# Shaping a minibinder against a DMBT1-like protein

The target is Deleted in malignant brain tumors 1-like from Paramuricea clavata, possibly a single domain of it: MFLSEHSLAYSDLQIRLVNPKNNKTAGRVEIYHPSFGWGTVCGLPPWTIVEGGVVCRQLNFTGANATMWYKSPYGQGSGPTLLNNIKCTGNESYIWDCSQPGWNVYDSLCDDLDLDVGVDCY

The starting design is an 85-residue minibinder: NLRRIIRERDSLWEILEGSPRARKIWKKLVKFLFKAAKTLSDEEARAPLEDFIRENGVTDPEFAAQLRWFKDLFYANGHYGPNNQ

Folding the sequences together gives this model.
């Protein structure tokens, strides 16, 4: 059974760290999706340093020193919350390959609370 | 350490996936912690968390332990790096 529509190509997705202090190794995690534009990732638990590590390695860093999703010093993003409820093994090459319910799936906690994730990579 | 974090995360996730009641209680806990952390320290929140567990009828020791672990994670803001174990 095949999808009747095009699968999303990884070349259409982008990831970045947004930091007001122009720091390239730490910041709020944002993802570009062609259907939704730039958006954020919800730290709705159980987001942990395992998930932060996948993000940092995807960005060609060694790993994560820290991750945060409540009271992040990098602020909240203005775009939609694109991913939530993410659970990684730690071996994934891309954060969007971790277990998650899909793109732009509504979650009242993520949409009602300021839980945008950030990472500090090394 | 990362092995403990993975074990605790996976244990909580398994409980939540297997029980709609557990998911409802956990979602109530997230809202409770979001409010409590504005005014209470991690240590000050310990007793109100025990009240929450009792009031929501959480009798399974494993689930109660996972809610306590989740509170610790919430107050740490997910900040468990190589040097913060």
């Amino acid at each position: 059974m095949f999808l009747s529509e095009h699968s999303l190509a990884y070349s259409d997705l982008q990831i970045r760290l947004v930091n007001p202090k122009n720091n390239k190794t730490a910041g709020r995690v944002e993802i570009y999706h062609p259907s939704f534009g730039w958006g954020t990732v919800c730290g709705l638990p159980p987001w942990t340093i395992v998930e932060g590590g996948v993000v940092c390695r995807q960005l060609n860093f060694t790993g994560a020193n820290a991750t945060m999703w409540y009271k992040s010093p990098y602020g909240q993003g203005s775009g939609p919350t694109l991913l939530n409820n993410i659970k990684c093994t730690g071996n994934e090459s891309y954060i969007w390959d971790c277990s998650q319910p899909g793109w732009n799936v509504y979650d009242s906690l993520c949409d009602d609370l300021d839980l945008d994730v950030g990472v500090d990579c090394y | 350490n990362l092995r403990r974090i993975i074990r605790e995360r996976d244990s909580l996730w398994e409980i939540l996936e297997g029980s709609p009641r557990a998911r409802k209680i956990w979602k109530k806990l997230v809202k409770f912690l979001f409010k409590a952390a504005k005014t209470l320290s991690d240590e000050e929140a310990r007793a109100p968390l025990e009240d929450f567990i009792r009031e929501n009828g959480v009798t399974d020791p494993e689930f109660a332990a996972q809610l306590r672990w989740f509170k610790d994670l919430f107050y740490a803001n997910g900040h468990y790096g190589p040097n913060n174990q």

The site consists mostly of target loops. At the start, binder helix 1 lies against target Pro46, Thr48, Val50, Glu51 and Lys87. Helix 2 meets a hydrophobic patch that includes target Leu44, Tyr70, Leu109 and Leu113, while helix 4 reaches target Met68, Trp69 and Tyr70.

Every structure and effect described here comes from computer prediction, not measurement. Each variant is made from, and compared with, the best design so far, called the working design.

## Helix 4, the loop after it and neighboring contacts

Binder Gln66, in helix 4, has no stable target contact, and loop residue His79 only grazes target Ala66, Thr67 and Met68. Does Q66K with H79Y improve predicted binding?

Yes, and both edits enter the working design. Lys66 makes no lasting contact, while Tyr79 rests against target Met68. The binder shifts, bringing its Arg23 onto target Leu109 but losing Asp10's salt bridge to target Lys87. The larger ring may suit the methionine, though neither edit is tested alone.

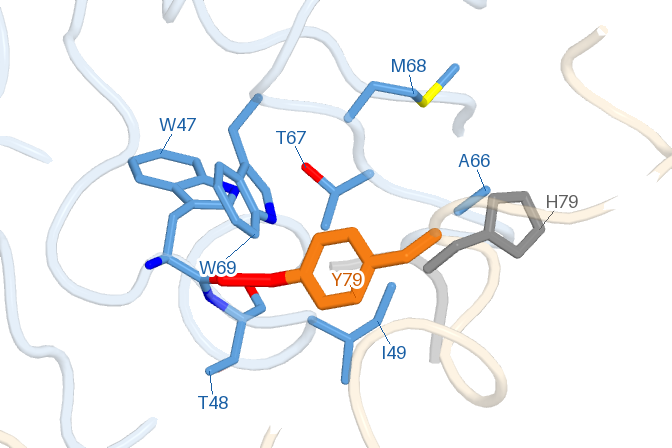
H79Y near target Ala66, Thr67 and Met68, with the old side chain gray, the new one orange and target residues blue. In every panel, a dashed line is a polar contact in that particular model; some don't hold up in repeat predictions, and the text doesn't count them.

Binder Asn77 and Gly78 skim the target strand from Asn65 to Thr67, and Tyr79 lies on target Met68. Is the N77V, G78M, Y79F variant predicted to bind worse than the working design?

Yes, far worse. Val77 makes only glancing contact, and Met78 and Phe79 find no steady partner. The binder moves, and its Tyr80 loses hydrogen bonds to the backbone of target Trp69 and Tyr70, which may explain part of the drop.

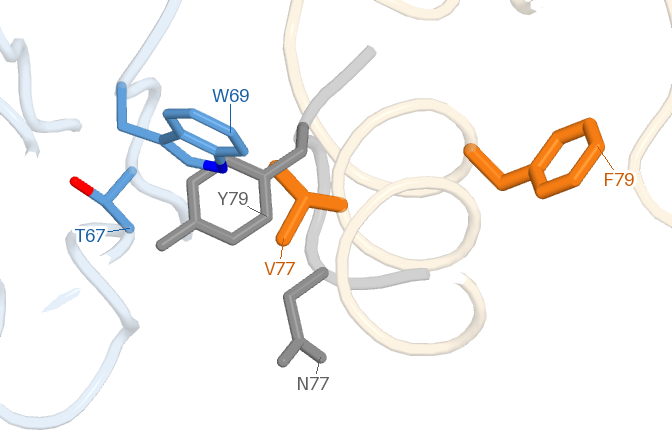
Y79F and N77V beside target Thr67 and Trp69.

Binder Val30 touches target Trp69 and Tyr70. Binder Tyr80, besides making those backbone bonds, leans on target Met68 and Tyr70. Up, down or flat: where do V30I and Y80W send predicted binding?

Sharply down. Ile30 keeps the same partners, but Trp80 merely brushes target Ala66 and Thr67. Tryptophan is bulkier and lacks tyrosine's hydroxyl, so position 80 seems the likelier cause.

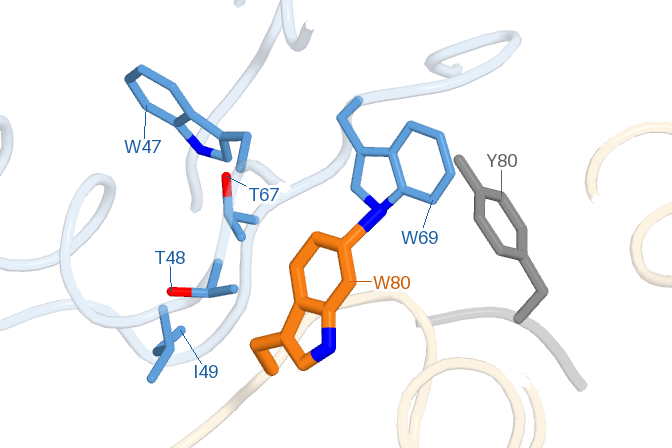
Y80W with target Trp47, Thr67 and Trp69.

Binder Arg9 forms a salt bridge with target Glu51, bonds to the Cys88 backbone and touches Thr48 and Lys87. Binder Phe34 lies against target Tyr70 and Lys71, while Asn77 skims the target strand. Is the R9L, F34W, N77S variant expected to bind more tightly?

No, predicted binding is much weaker. The binder cannot be placed reliably, so there are no new contacts to read. Leucine cannot supply arginine's charge or side-chain hydrogen bonds, which is one plausible cause.

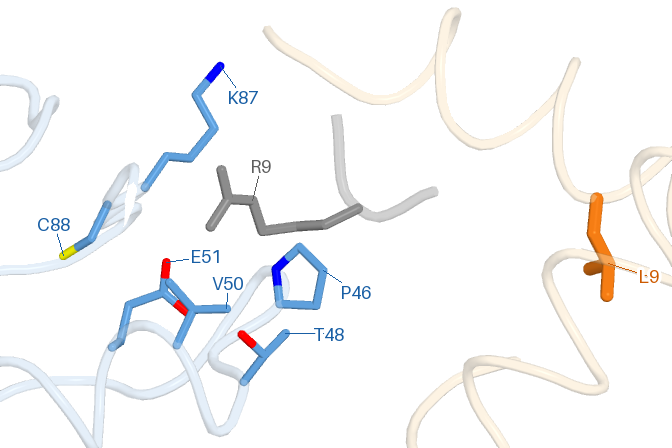
R9L among target Thr48, Glu51, Lys87 and Cys88.

Binder Leu73 touches target Thr48, Arg9 pairs with target Glu51, and Tyr80 holds the target backbone. How would R9E, L73T and Y80W change engagement?

They weaken it in the prediction. In a shifted pose, Glu9 meets target Pro46, Thr73 has no stable partner, and Trp80 touches target Trp69 without the former hydrogen bonds. Helix 2 gains bonds to target Ser108 and Asp111, apparently too little to offset the losses.

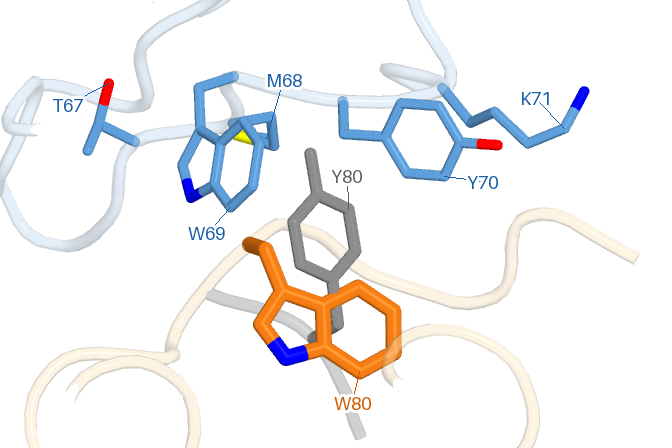
Y80W near target Met68, Trp69 and Tyr70.

Binder Asn77 has only a light touch on target Ala66 and Thr67. Is the binder improved by N77H alone?

It appears not; predicted binding worsens. His77 gains contact with target Ile49 and a backbone-to-backbone hydrogen bond with target Thr67. However, binder Tyr80 loses its bonds to the target backbone, and Val30 leaves target Trp69. The local gain seems to displace more valuable contacts.

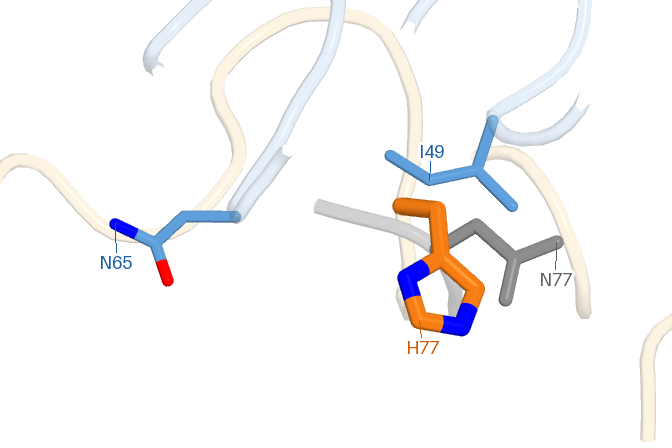
N77H beside target Ile49 and Asn65.

## Across the helical bundle

Binder Leu2 sits on target Val50, Lys31 grazes target Tyr70 and Leu113, and Tyr79 meets target Met68. Do L2R, K31Y and Y79F amount to an improvement?

No, a predicted regression. Arg2 reaches target Ile49 and the Ala64 backbone, Tyr31 engages target Ser108, Leu109, Asp112 and Leu113, and Phe79 covers target Ala66 and Met68. As the binder shifts, some helix 1 contacts with target Val50, Thr89 and Lys87 disappear. With so many gains, the contacts do not clearly explain the decline.

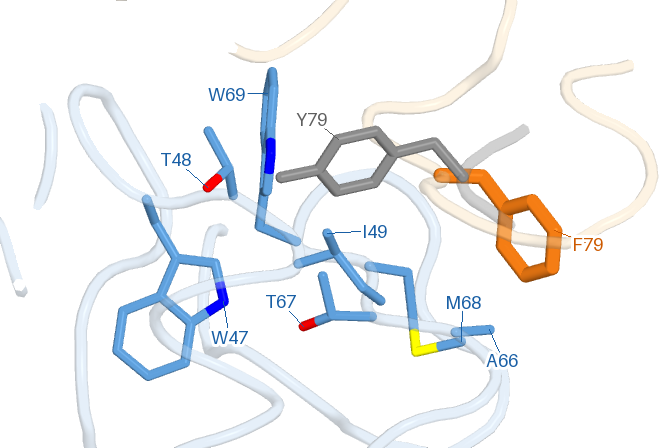
Y79F with target Ala66, Thr67 and Met68.

Binder Arg46, in helix 3, makes no consistent contact with the target. Is the R46S variant a poorer binder in the prediction?

Yes, it fares worse. Ser46 has no steady partner either, yet binder Tyr80 stops leaning on target Tyr70. Serine favors helices less than arginine does, so an indirect effect on the bundle is possible.

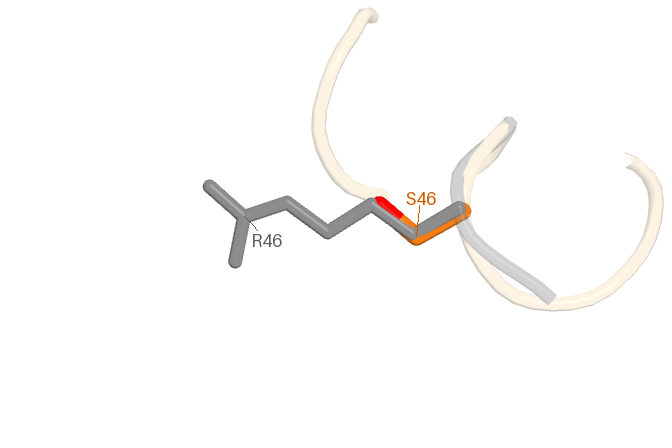
R46S, with no target residue near enough to draw.

Binder Leu73 reaches from helix 4 to target Thr48. Does L73V move predicted binding up or down, or leave it flat?

Down. Val73 loses that contact and binder Tyr80 loses its packing against target Tyr70, although Trp13 picks up target Leu44. Valine, shorter and branched close to the backbone, probably cannot span the gap.

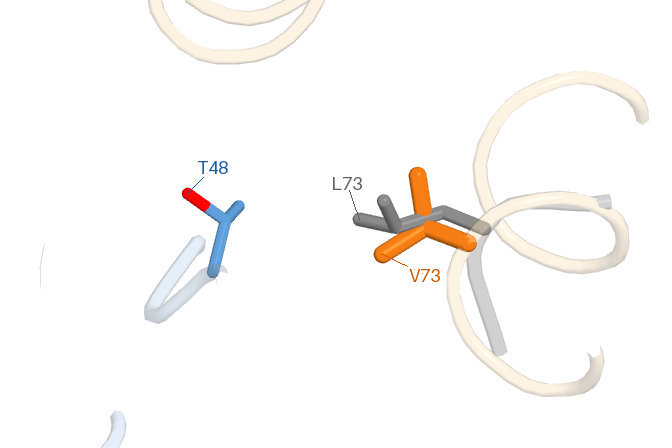
L73V next to target Thr48.

Binder Ile5 nestles against target Thr48 and Val50, Asp10 brushes target Lys87, and Phe34 meets target Tyr70 and Lys71. Do I5E, D10E and F34M tighten modelled binding?

No, they weaken it greatly, and no dependable arrangement of the complex emerges. A charge placed against target Val50 and the loss of a ring beside target Tyr70 could both contribute.

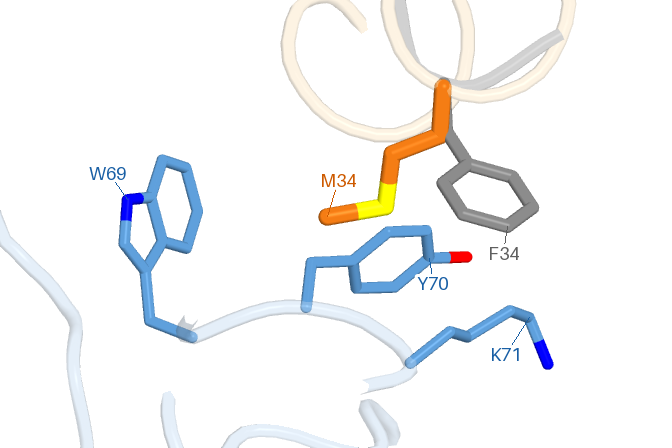
F34M near target Trp69, Tyr70 and Lys71.

Binder Lys31 lightly touches target Tyr70 and Leu113, Phe34 covers target Tyr70 and Lys71, and Tyr79 rests on target Met68. What would K31D, F34R and Y79H do to engagement?

They are predicted to weaken it. The pose changes: Asp31 grazes target Leu109, Arg34 bonds to that residue's backbone, and His79 stays on target Met68. Giving up the aromatic contact with target Tyr70 is a likely cost.

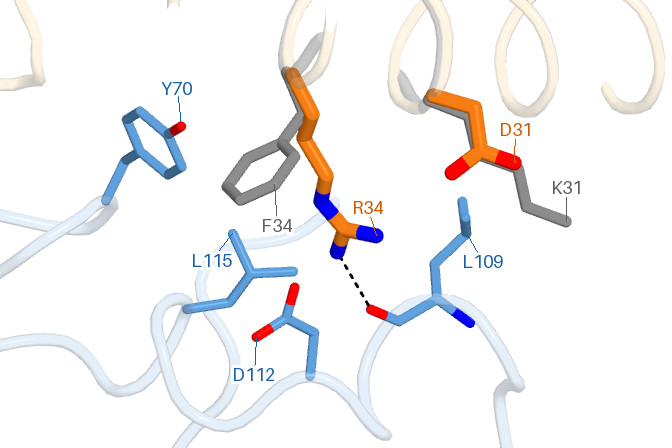
F34R and K31D with target Tyr70, Leu109, Asp112 and Leu115.

Binder Arg23 pairs with target Asp107 and lies along target Leu109. Binder Ile5 contacts target Thr48 and Val50, and Tyr79 contacts target Met68. Do I5F, R23E and Y79F make a better binder?

Apparently not; predicted binding is far worse, and the binder's position is too uncertain to assign contacts. Glu23 may repel target Asp107, and Phe5 may crowd its site, but the effects cannot be separated.

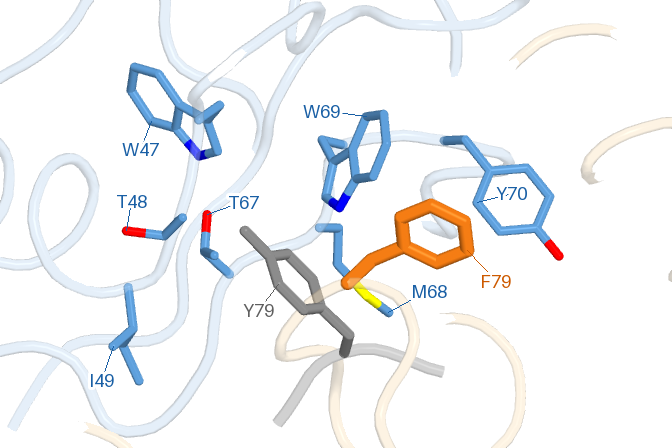
Y79F beside target Thr67, Met68 and Trp69.

## The faces of helices 1, 2 and 4

Binder Trp26, in helix 2, presses on target Leu44 and Pro46. Does W26F represent an improvement in predicted binding?

Yes, and it joins the working design. Phe26 touches target Leu109 as the binder settles differently. Its Leu2 gains target Thr48 and Ile49, Arg9 gains target Pro45, and Ile5 and Ile6 leave target Val50. The benefit may come from this reseating more than from the ring's own contact.

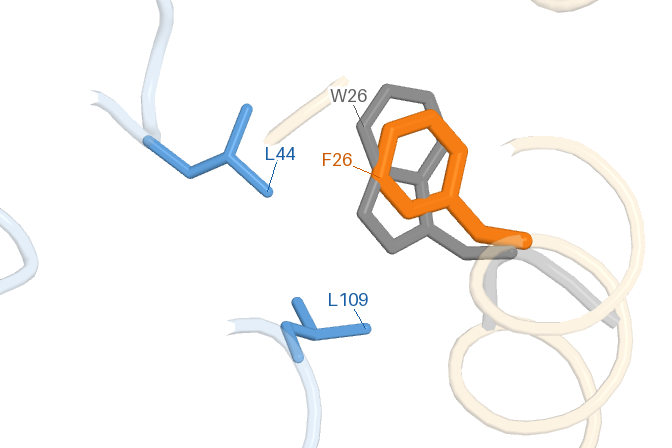
W26F with target Leu44 and Leu109.

Binder Glu17 has no steady partner, Phe34 now meets target Tyr70, Lys71 and Asp114, and Leu73 meets target Pro46 and Trp69. Is the E17Q, F34W, L73F variant expected to bind worse?

No, it is predicted to bind better, and all three edits are kept. Gln17 hydrogen-bonds to target Asn85, Trp34 covers target Tyr70 and Lys71, and Phe73 retains target Pro46 and Trp69. Binder Trp13 and Leu16 take over from Phe26 on target Leu109. Broader rings and a neutral amide plausibly suit these surfaces, though no single edit can be credited. Evidently F34W, part of a poor variant earlier, is acceptable in this setting.

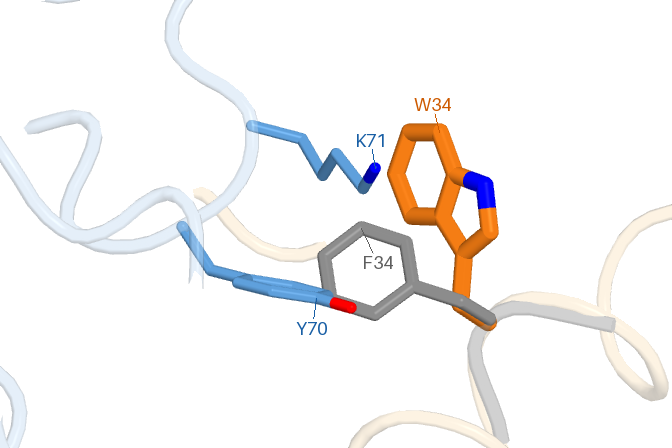
F34W beside target Tyr70 and Lys71.

Binder Lys31 now lies against target Leu113. Is predicted binding up, down or flat with K31F?

Flat, so Lys31 stays. Phe31 finds no lasting contact, and binder Lys27 also leaves target Leu113. This suggests that packing on that leucine contributes little.

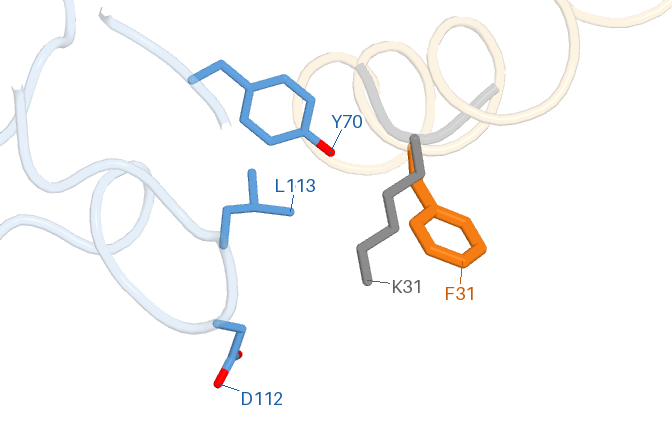
K31F near target Tyr70, Asp112 and Leu113.

Binder Phe26 now touches target Leu44. Does reverting it with F26W give tighter binding?

No, predicted binding is essentially unchanged, and Phe26 stays. Trp26 reaches target Leu44, Trp69 and Leu109, with no evident benefit from the added contacts. Phenylalanine's earlier advantage seems to depend on the surrounding residues.

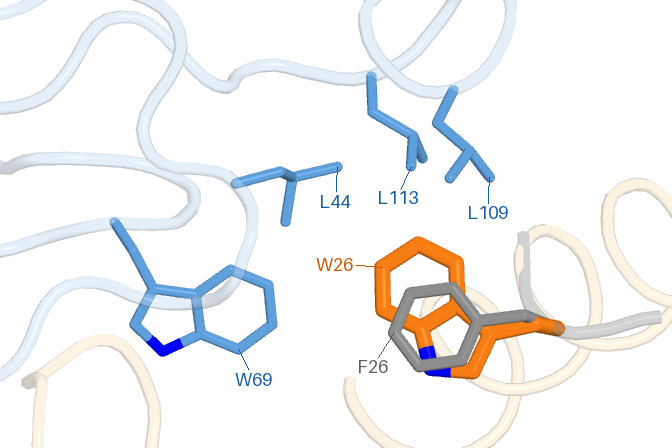
F26W among target Leu44, Trp69, Leu109 and Leu113.

Binder Ile6 skims target Thr48 and Val50. Binder Arg9 lies over target Pro45 and Pro46, bonds to the Pro46 backbone and pairs with Glu51, while binder Phe73 contacts target Pro46 and Trp69. How would I6V, R9Y and F73M alter engagement?

Modelled engagement weakens greatly. Tyr9 keeps both target prolines but loses the polar bonds, and neither Val6 nor Met73 holds a steady contact. The missing salt bridge and the missing ring at position 73 are both plausible causes.

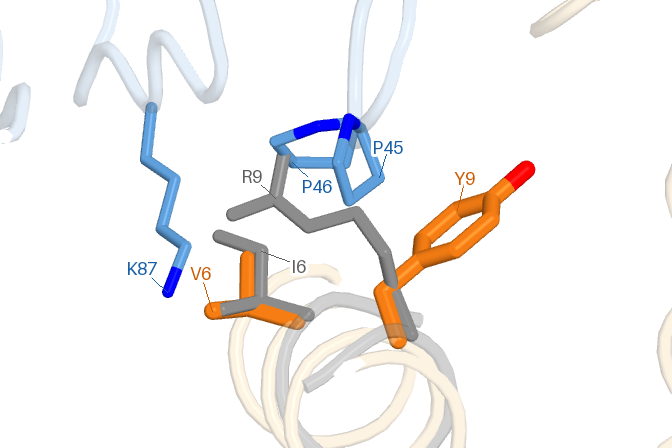
R9Y and I6V with target Pro45, Pro46 and Lys87.

Binder Gln17 bonds to target Asn85, Val30 touches target Tyr70, and Pro82 rests on target Thr48. Is the binder improved by Q17N, V30E and P82V?

It appears not; predicted binding falls steeply. Asn17 loses the bond, Glu30 and Val82 make only fleeting contact, and binder Lys27 releases target Asp111 and Leu113. Asparagine may be too short, and glutamate probably suits the hydrophobic patch poorly.

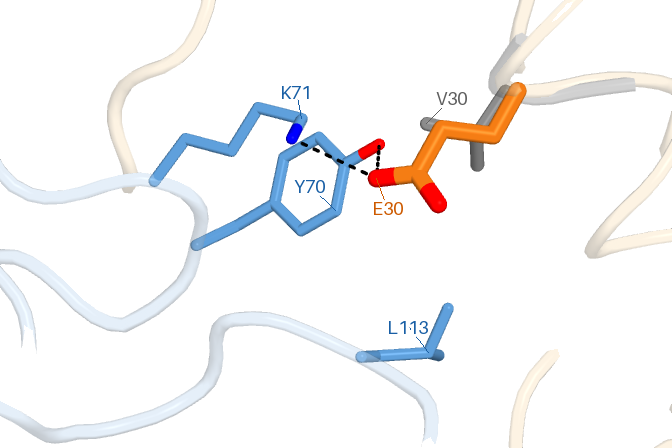
V30E near target Tyr70, Lys71 and Leu113.

## The whole interface

The best design carries E17Q, W26F, F34W, Q66K, L73F and H79Y. It is predicted to bind far better than the starting design, and its interface is modelled with confidence.

Its sequence is: NLRRIIRERDSLWEILQGSPRARKIFKKLVKFLWKAAKTLSDEEARAPLEDFIRENGVTDPEFAAKLRWFKDFFYANGYYGPNNQ

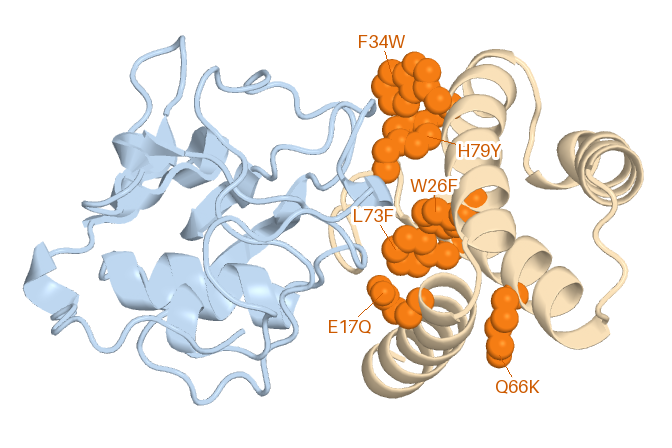
The final complex, with the target pale blue, the binder pale orange and side chains that differ from the start shown as orange spheres.

On binder helix 1, the predictions favor arginine at position 9, whose long chain covers target Pro45 and Pro46 while its charge meets target Glu51. Binder Trp13, never varied, spans target Leu44 through Pro46 and Leu109, and glutamine at 17 is long enough to reach target Asn85.

On helix 2, they favor arginine at 23 facing target Asp107, either phenylalanine or tryptophan at 26 in the final setting, and a small hydrophobic residue at 30 with an aromatic one at 34 against target Tyr70. On helix 4 and the following loop, they favor rings at 73 and 74 against target Trp69, and tyrosines at 79 and 80 beside target Met68 and Trp69.

The predictions argue against shortening binder position 73, placing histidine at 77 or placing serine at 46. With less certainty, because the edits come in groups, they also disfavor replacing Arg9 or Tyr80 and putting acidic residues at 5, 23 or 30. Across these variants, preserving the central aromatic and polar contacts appears to matter more than adding contacts at the edges.